# Sequence changes in a minibinder directed at a HutD family protein

The target is a HutD family protein from Actinomycetes, or possibly one domain of it.

Target sequence: MLIPSEITPVPWRNGAGTTRELAADTDPAGETRWRISVADLLEDAPFSAFPGIDRLFTALGPLRLTINGTVKDLDRGDQIRFAGEDTVSVTLDQPTRALNVMTRRGLYRAEVVLRSPAADSAENAVASIDLDGQIADVFLTALA

Starting binder: MEEEEEMEVTEEEFYEIVARVNEEVRRRGFELLSTIIQYAGSPSEYGRLVIKIILRFRRRDEGGNEEDVEVTLELYRRRDGTYRLVIRTRRRR

Here is the predicted structure of the unmutated complex.
């Protein structure tokens, strides 16, 4: 069980949020294969681009994403996939959080399942994350 | 097969041991395939998990058979401020 509240957040350069890296896998060259993080979203801001990365974004509260000009309104537990190359920004009525799973394109399909602490997790979860009264199980399926 | 070792360490000694494990396993002909890092986890009988590092290695013999070795290094902080290292080694053929 990973506990984001135990991790010191790293502020974004623009000051609009913070990131807590929870887990990551790197290849022998030091390049990321996958990364799991929780972001604090404090102000409206653009997202950084991550060429060659697929993103699975899980909202942990109400927020609006604009992805390549298309608006998506999300509530807690809503999920959206987008490319790391996409132009993405967030619009907030109030501070919130998001769970991010990033994967190198072509290696994995990521999935996130939110459950209560009382429910049993699936055996194949790569990580389980304590989200203050809810647990997120992260799954990675290798792509052939 | 899984083997386990436990020892008291300093935080500096932990990272030295991670490097030494990597060097020792590679010296035996294994290639490092991945390094997985997990930060801060649930408490255990050893204390509060500070960091968990998983090193995955593979060796291919002349017949094309593969042997996998996974070394898990877990650093725990105890309430008295000392650190405990748990090392688990799993071999798979």
């Amino acid at each position: 069980m990973l506990i984001p509240s135990e991790i010191t957040p790293v502020p974004w350069r623009n000051g609009a949020g913070t990131t807590r890296e929870l887990a990551a896998d790197t290849d022998p060259a030091g390049e990321t294969r996958w990364r799991i993080s929780v972001a604090d979203l404090l102000e409206d801001a653009p997202f950084s681009a991550f060429p060659g990365i697929d993103r699975l974004f899980t909202a942990l509260g109400p927020l609006r994403l604009t992805i390549n000009g298309t608006v998506k309104d999300l509530d807690r537990g809503d999920q959206i996939r987008f490319a790391g190359e996409d132009t993405v920004s967030v619009t907030l009525d109030q501070p919130t959080r998001a769970l991010n799973v990033m994967t190198r394109r072509g290696l994995y399909r990521a999935e996130v399942v939110l459950r209560s602490p009382a429910a049993d997790s699936a055996e194949n979860a790569v990580a389980s994350i304590d989200l203050d009264g809810q647990i997120a199980d992260v799954f990675l399926t290798a792509l052939a | 097969m899984e083997e386990e070792e436990e020892m008291e360490v300093t935080e500096e000694e932990f990272y030295e041991i991670v490097a030494r494990v990597n060097e020792e396993v590679r010296r035996r002909g294994f290639e490092l395939l991945s390094t997985i890092i997990q930060y801060a986890g649930s408490p255990s009988e050893y204390g509060r998990l500070v960091i968990k590092i998983i090193l995955r290695f593979r060796r291919r013999d002349e017949g094309g058979n593969e042997e996998d070795v996974e070394v898990t290094l877990e650093l725990y902080r105890r309430r008295d401020g000392t650190y405990r290292l748990v090392i688990r080694t799993r071999r798979r053929r």

All structures and outcomes described here are computed predictions, untested by experiment.

Design 1. T35Y+S42Y replaces binder Thr35, whose backbone hydrogen-bonds with target Thr26, and binder Ser42, which bonds to the backbone of target Met1. Carrying these changes, the binder is probably far weaker than the starting design, which remains the running best. No reliable bound arrangement emerges. Either ring may crowd a close backbone contact.

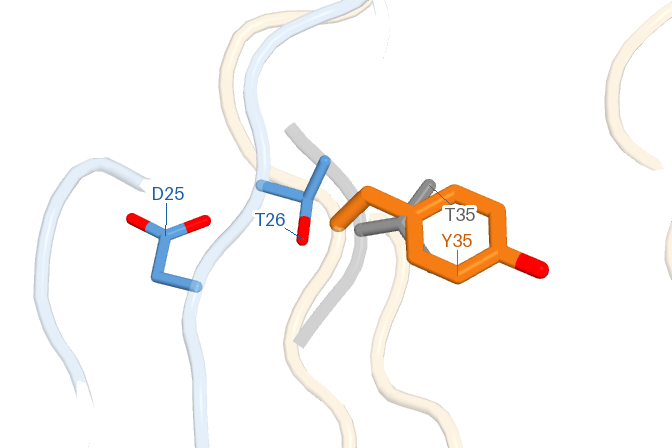
T35Y beside target Asp25 and Thr26, with the old side chain gray, the new one orange and target residues blue. Each close-up shows one of several predicted models, with close polar atoms joined by dashes; the text counts only contacts that most of the models share.

Design 2. T35F+A40S alters Thr35 again, along with binder Ala40, which shares a backbone hydrogen bond with target Ile3 and rests against target Glu6 and Ile7. The mutant's predicted binding is greatly diminished, and its placement is uncertain. A ring at binder position 35 is a recurring suspect, although polar serine may also suit target Ile7 poorly.

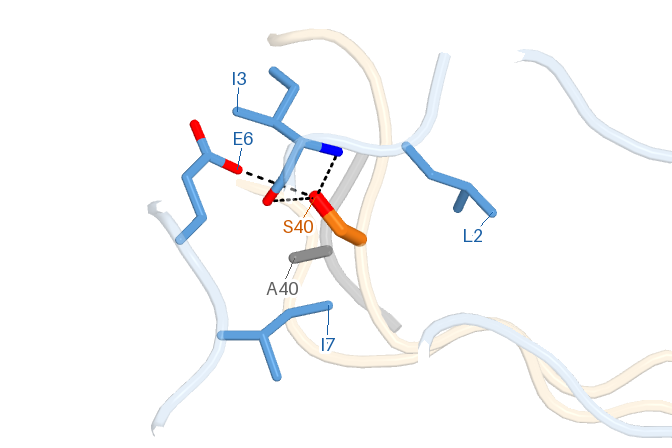
A40S with target Leu2, Ile3, Glu6 and Ile7.

Design 3. I37Y+Y39P changes binder Ile37 and Tyr39, whose backbones pair with target Ala24 and Leu22, respectively. Tyr39 also lies against target Ile7, Glu21 and Leu22. Against the target, this variant is predicted to perform far worse than the running best. The complex cannot be modelled with confidence. Proline lacks a backbone amide hydrogen and distorts strands, so it plausibly breaks the pairing, though Tyr37 may contribute.

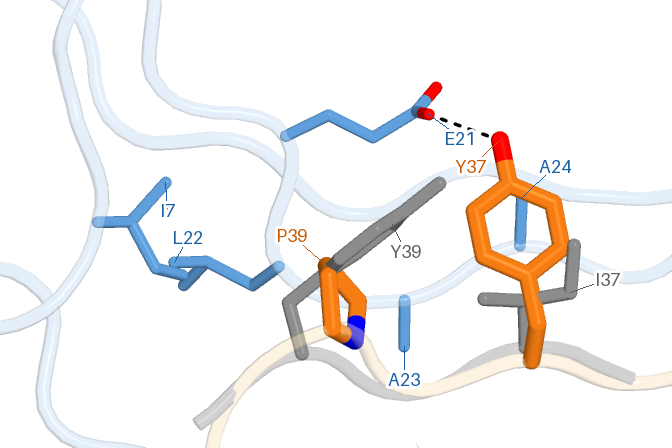
Y39P and I37Y with target Ile7, Glu21, Leu22, Ala23 and Ala24.

Design 4. L33W+Q38F replaces binder Leu33, whose backbone bonds to target Arg33, and binder Gln38, which touches target Ala23. The predicted effect on binding is favorable, and this becomes the running best. Binder Trp33 keeps the bond and also lies against target Arg33, while Phe38 reaches target Leu2, Ala23 and Trp34. Added nonpolar contact from one or both rings probably outweighs the loss of binder Ala40's bond to target Ile3.

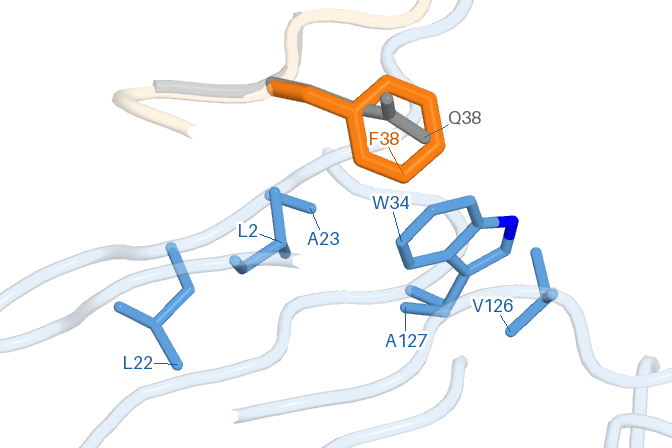
Q38F with target Leu2, Leu22, Ala23, Trp34, Val126 and Ala127.

Design 5. I37M+S42E concerns binder Ile37 and Ser42, whose backbones pair with target Ala24 and Met1. The predicted outcome is essentially no change in affinity, so the running best stands. Both pairings survive, and binder Glu42 additionally leans on target Met1. Bonds made by the main chain can presumably tolerate these flexible side chains.

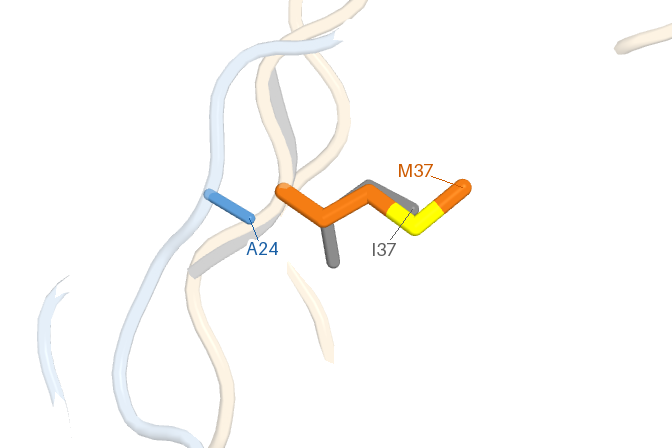
I37M beside target Ala24.

Design 6. I36T+F38E replaces binder Ile36, which contacts target Asp25 and Trp34, and binder Phe38, which covers target Leu2, Ala23 and Trp34. Within the binder, these changes decrease predicted affinity, and they are dropped. Thr36 hydrogen-bonds to target Asp25 and still touches Trp34, and binder Arg56 gains a salt bridge to Asp25, but Glu38 retains only target Leu2. The new polar contacts apparently cannot repay the loss of hydrophobic cover.

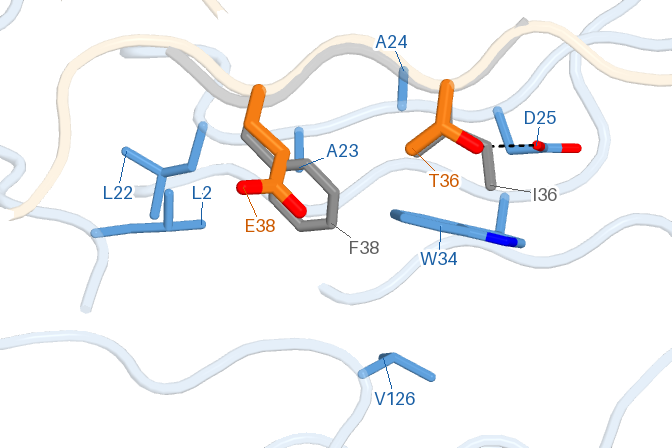
F38E and I36T with target Leu2, Leu22, Ala23, Ala24, Asp25, Trp34 and Val126.

Design 7. I36Y+Y39N exchanges binder Ile36, next to target Asp25 and Trp34, and binder Tyr39, which touches target Ile7 and Glu21 and pairs with Leu22. With both changes, the binder is probably much weaker than the running best. The prediction settles on no dependable complex. A ring may be too broad for position 36, and asparagine too small and polar for position 39.

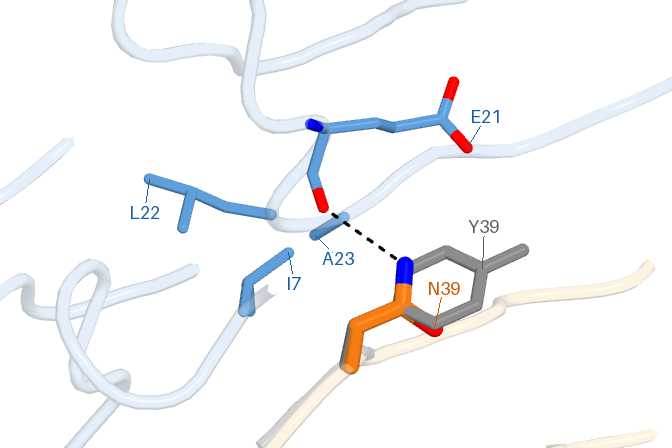
Y39N with target Ile7, Glu21, Leu22 and Ala23.

Design 8. Y39W+R48K changes the same Tyr39 and binder Arg48, which forms a salt bridge with target Glu6. Predicted binding is preserved in this mutant, which does not displace the running best. Binder Trp39 keeps the tyrosine's contacts and adds packing against target Leu22, while Lys48 touches Glu6 and maintains the bridge. Conserving the aromatic ring and the positive charge seems sufficient.

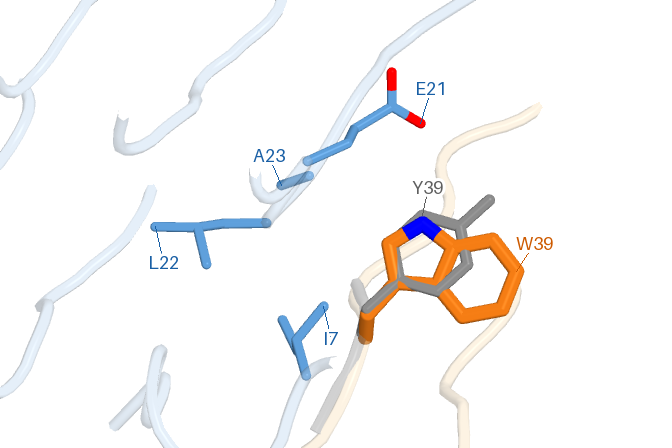
Y39W with target Ile7, Glu21, Leu22 and Ala23.

Design 9. I36L+F38Y alters binder Ile36, beside target Asp25 and Trp34, and binder Phe38, beside target Leu2, Ala23 and Trp34. The variant is expected to perform on par with the running best, which is retained. Leu36 reproduces the isoleucine's contacts. Tyr38 gives up target Trp34 but hydrogen-bonds to the backbone of target Val126, possibly an even trade.

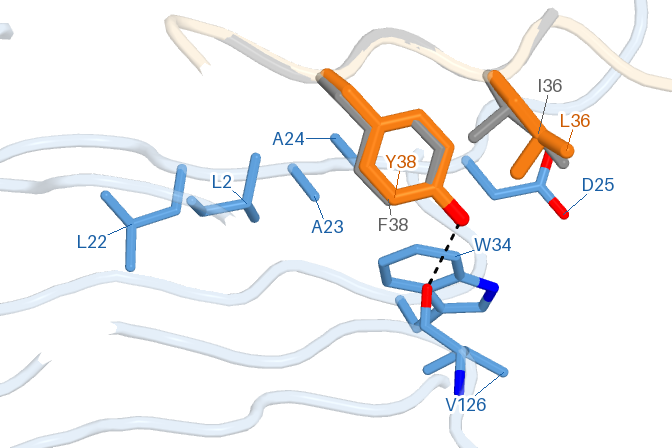
F38Y and I36L with target Leu2, Leu22, Ala23, Ala24, Asp25, Trp34 and Val126.

Design 10. I37T+L73F changes binder Ile37, paired with target Ala24, and binder Leu73, which lies on another strand without lasting target contact. The computed effect on binding is favorable, and both changes are carried forward. Thr37 keeps the backbone pairing, and Phe73 likewise makes no persistent contact, so the interface does not explain the gain. An effect on the binder's own fold is possible.

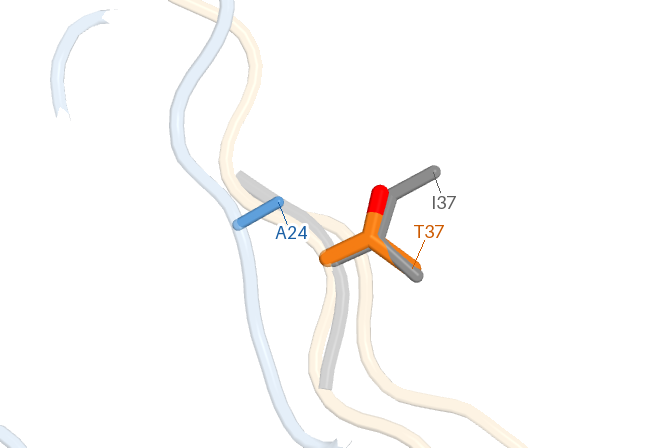
I37T beside target Ala24.

Design 11. I36K+G41Y replaces binder Ile36, against target Asp25 and Trp34, and binder Gly41, a loop residue that only grazes target Met1, Ile3 and Glu6. Predicted affinity is about unchanged, and design 10 remains the running best. Lys36 keeps the packing and adds a salt bridge to target Asp25. Binder Tyr41 meets target Leu2 and binder Ser42 meets target Ile3, but binder Trp33 no longer rests on target Arg33. These gains and losses may cancel.

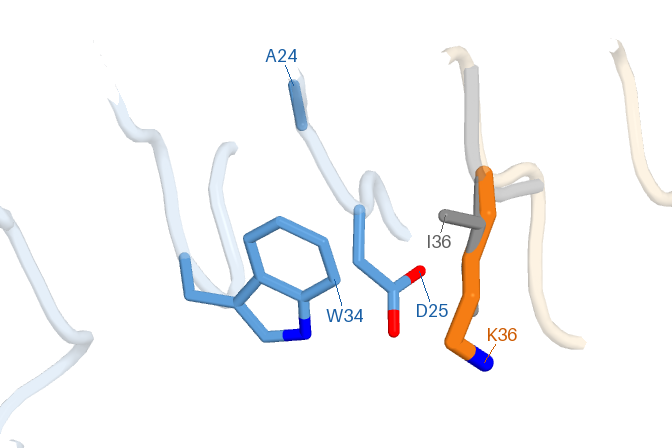
I36K with target Ala24, Asp25 and Trp34.

Design 12. L32Q+I36M changes binder Leu32, in marginal contact with target Pro28, and again Ile36, beside target Asp25 and Trp34. These changes increase the binder's predicted affinity, giving a new running best. Gln32 and Met36 keep their predecessors' contacts, while binder Arg56 gains a salt bridge with target Asp25, despite approaching the positive target Arg33. Flexible methionine may make room for that bridge, but its part cannot be separated from that of Gln32.

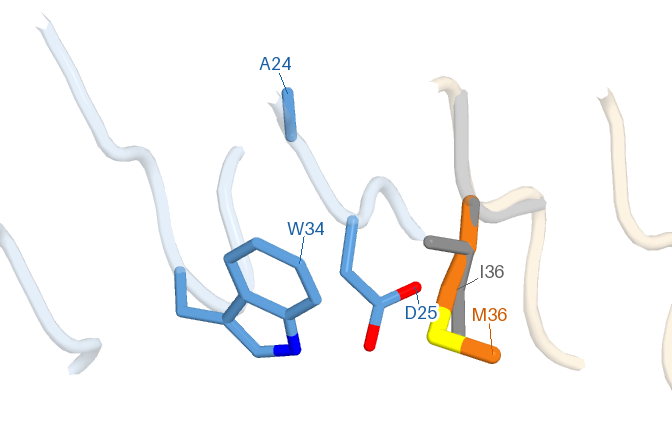
I36M with target Ala24, Asp25 and Trp34.

Design 13. A40Q+R56K replaces binder Ala40, here bonded to target Ile3 and nestled against Glu6 and Ile7, and binder Arg56, which bridges to target Asp25 near Arg33. So changed, the binder is probably weaker than the running best, which stands. Gln40 keeps the packing but trades the Ile3 bond for one to the backbone of target Glu6, and binder Tyr39 gains a bond to target Glu21. The shorter Lys56 loses steady contact with the target. The missing bridge or the altered loop pairing could account for the decline.

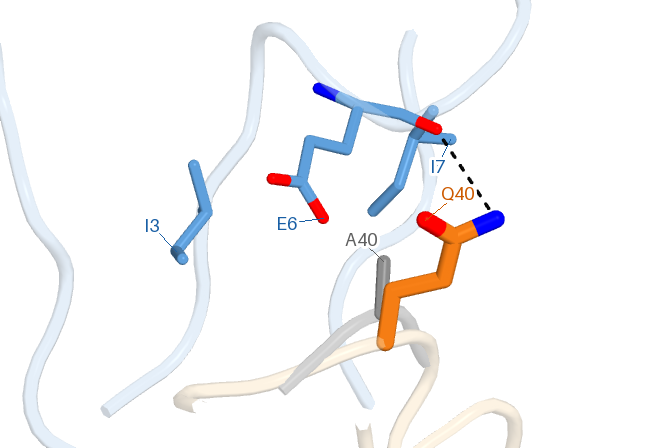
A40Q with target Ile3, Glu6 and Ile7.

Design 14. T35V+G41L alters binder Thr35, paired with target Thr26, and binder Gly41, which brushes target Met1 and Ile3. The mutant shows diminished predicted binding and is set aside. Val35 preserves the pairing and Leu41 touches target Leu2, so the contacts offer no clear cause. Threonine's hydroxyl may matter, or leucine may sit awkwardly in the loop.

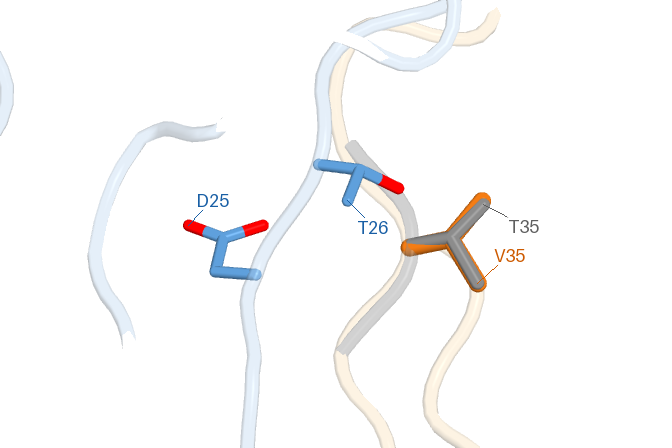
T35V beside target Asp25 and Thr26.

Design 15. S34G+Y39F changes binder Ser34, which hydrogen-bonds to target Asp25, and binder Tyr39, which lies along target Ile7, Glu21 and Leu22. This variant is predicted to perform far worse against the target than the running best. Phe39 keeps the tyrosine's contacts and binder Trp33 gains a backbone bond to target Arg33, but Gly34 loses Asp25 and only skims target Thr26 and Arg33. Glycine is the likelier cause, since it removes a hydrogen bond and tends to loosen strands, though it is not tested alone.

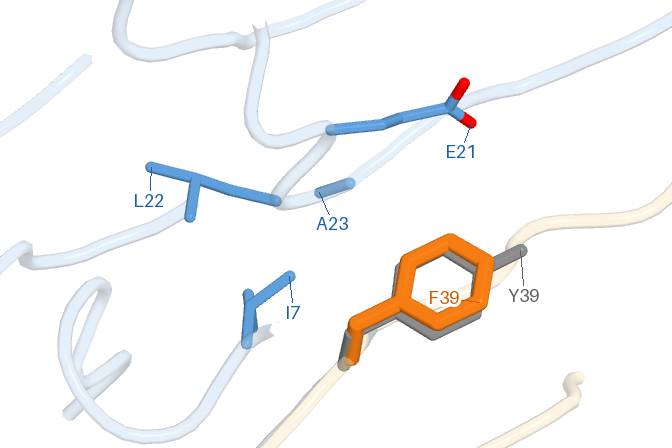
Y39F with target Ile7, Glu21, Leu22 and Ala23.

Design 16. T35Q+M36F replaces binder Thr35, paired with target Thr26, and binder Met36, against target Asp25 and Trp34. The predicted effect on binding is strongly detrimental, and the changes are discarded. No trustworthy binding geometry is found. The result echoes design 7, which also has a ring at position 36, but every design replacing Thr35 has lost ground as well, so either change may be responsible.

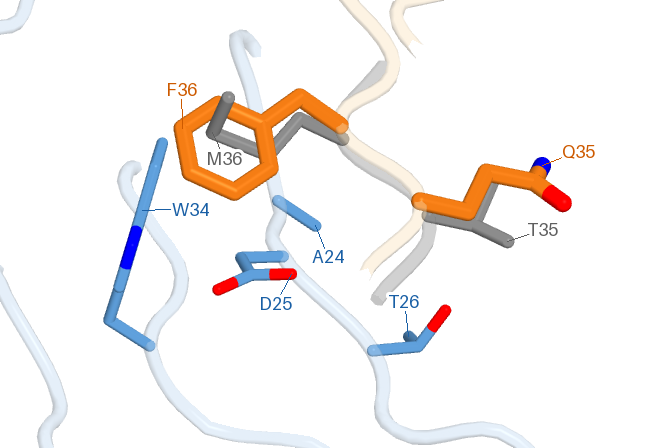
M36F and T35Q with target Ala24, Asp25, Thr26 and Trp34.

Design 17. Q32V+F38Y changes binder Gln32, at the fringe of target Pro28, and binder Phe38, against target Leu2, Ala23 and Trp34. The predicted outcome is a large loss of affinity. Val32 remains peripheral, and Tyr38 keeps the ring's contacts while bonding to the backbone of target Val126. Binder Trp33 exchanges its packing against target Arg33 for a backbone bond, and binder Arg56 moves away from that arginine. These shifts hardly explain so large a loss. Tyr38 is tolerated in design 9, which points tentatively to Val32 or to the changed surroundings.

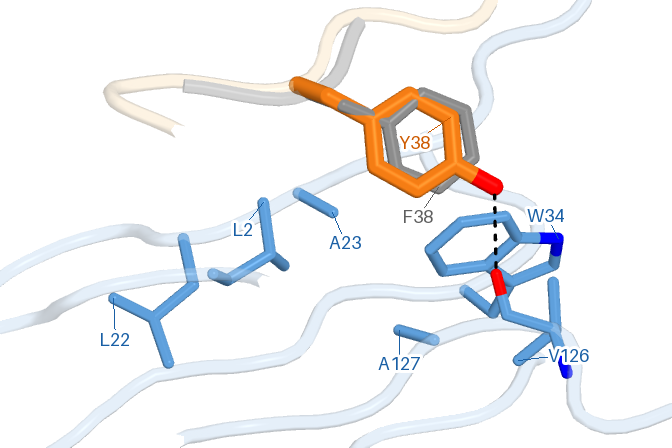
F38Y with target Leu2, Leu22, Ala23, Trp34, Val126 and Ala127.

The overall best is design 12, which carries L32Q+L33W+I36M+I37T+Q38F+L73F. It is predicted to bind far better than the starting design, through a confidently modelled interface.

Final binder: MEEEEEMEVTEEEFYEIVARVNEEVRRRGFEQWSTMTFYAGSPSEYGRLVIKIILRFRRRDEGGNEEDVEVTFELYRRRDGTYRLVIRTRRRR

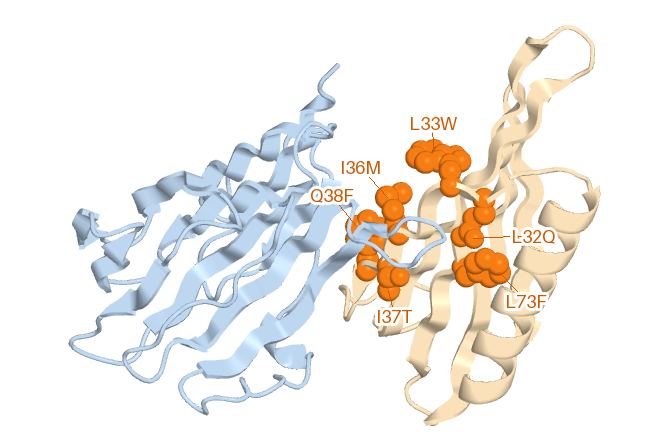
The whole final complex, with the target pale blue, the binder pale orange and side chains that differ from the start as orange spheres.

For this target, the predictions favor a binder strand whose positions 35, 37 and 39 pair by backbone with target Thr26, Ala24 and Leu22, followed by a loop whose positions 40 and 42 pair with target Ile3 and Met1. Threonine is favored at 35 and serves well at 37, as does alanine at 40. Aromatic side chains suit binder position 33 against target Arg33, position 38 over target Leu2, Ala23 and Trp34, and position 39 along target Ile7, Glu21 and Leu22, with phenylalanine the safest choice at 38. Position 36 prefers a nonaromatic chain, such as methionine, that can lie against target Asp25 and Trp34. The target's acidic residues are best met by binder Ser34 and Arg56 at Asp25, and by arginine or lysine at binder position 48 for Glu6.

The predictions argue against rings at binder positions 35 and 36, glycine at 34, proline or asparagine at 39 and a negative charge at 38, and more tentatively against valine at 32 and lysine at 56. Because every design combines changes, each of these preferences is an inference about an individual residue.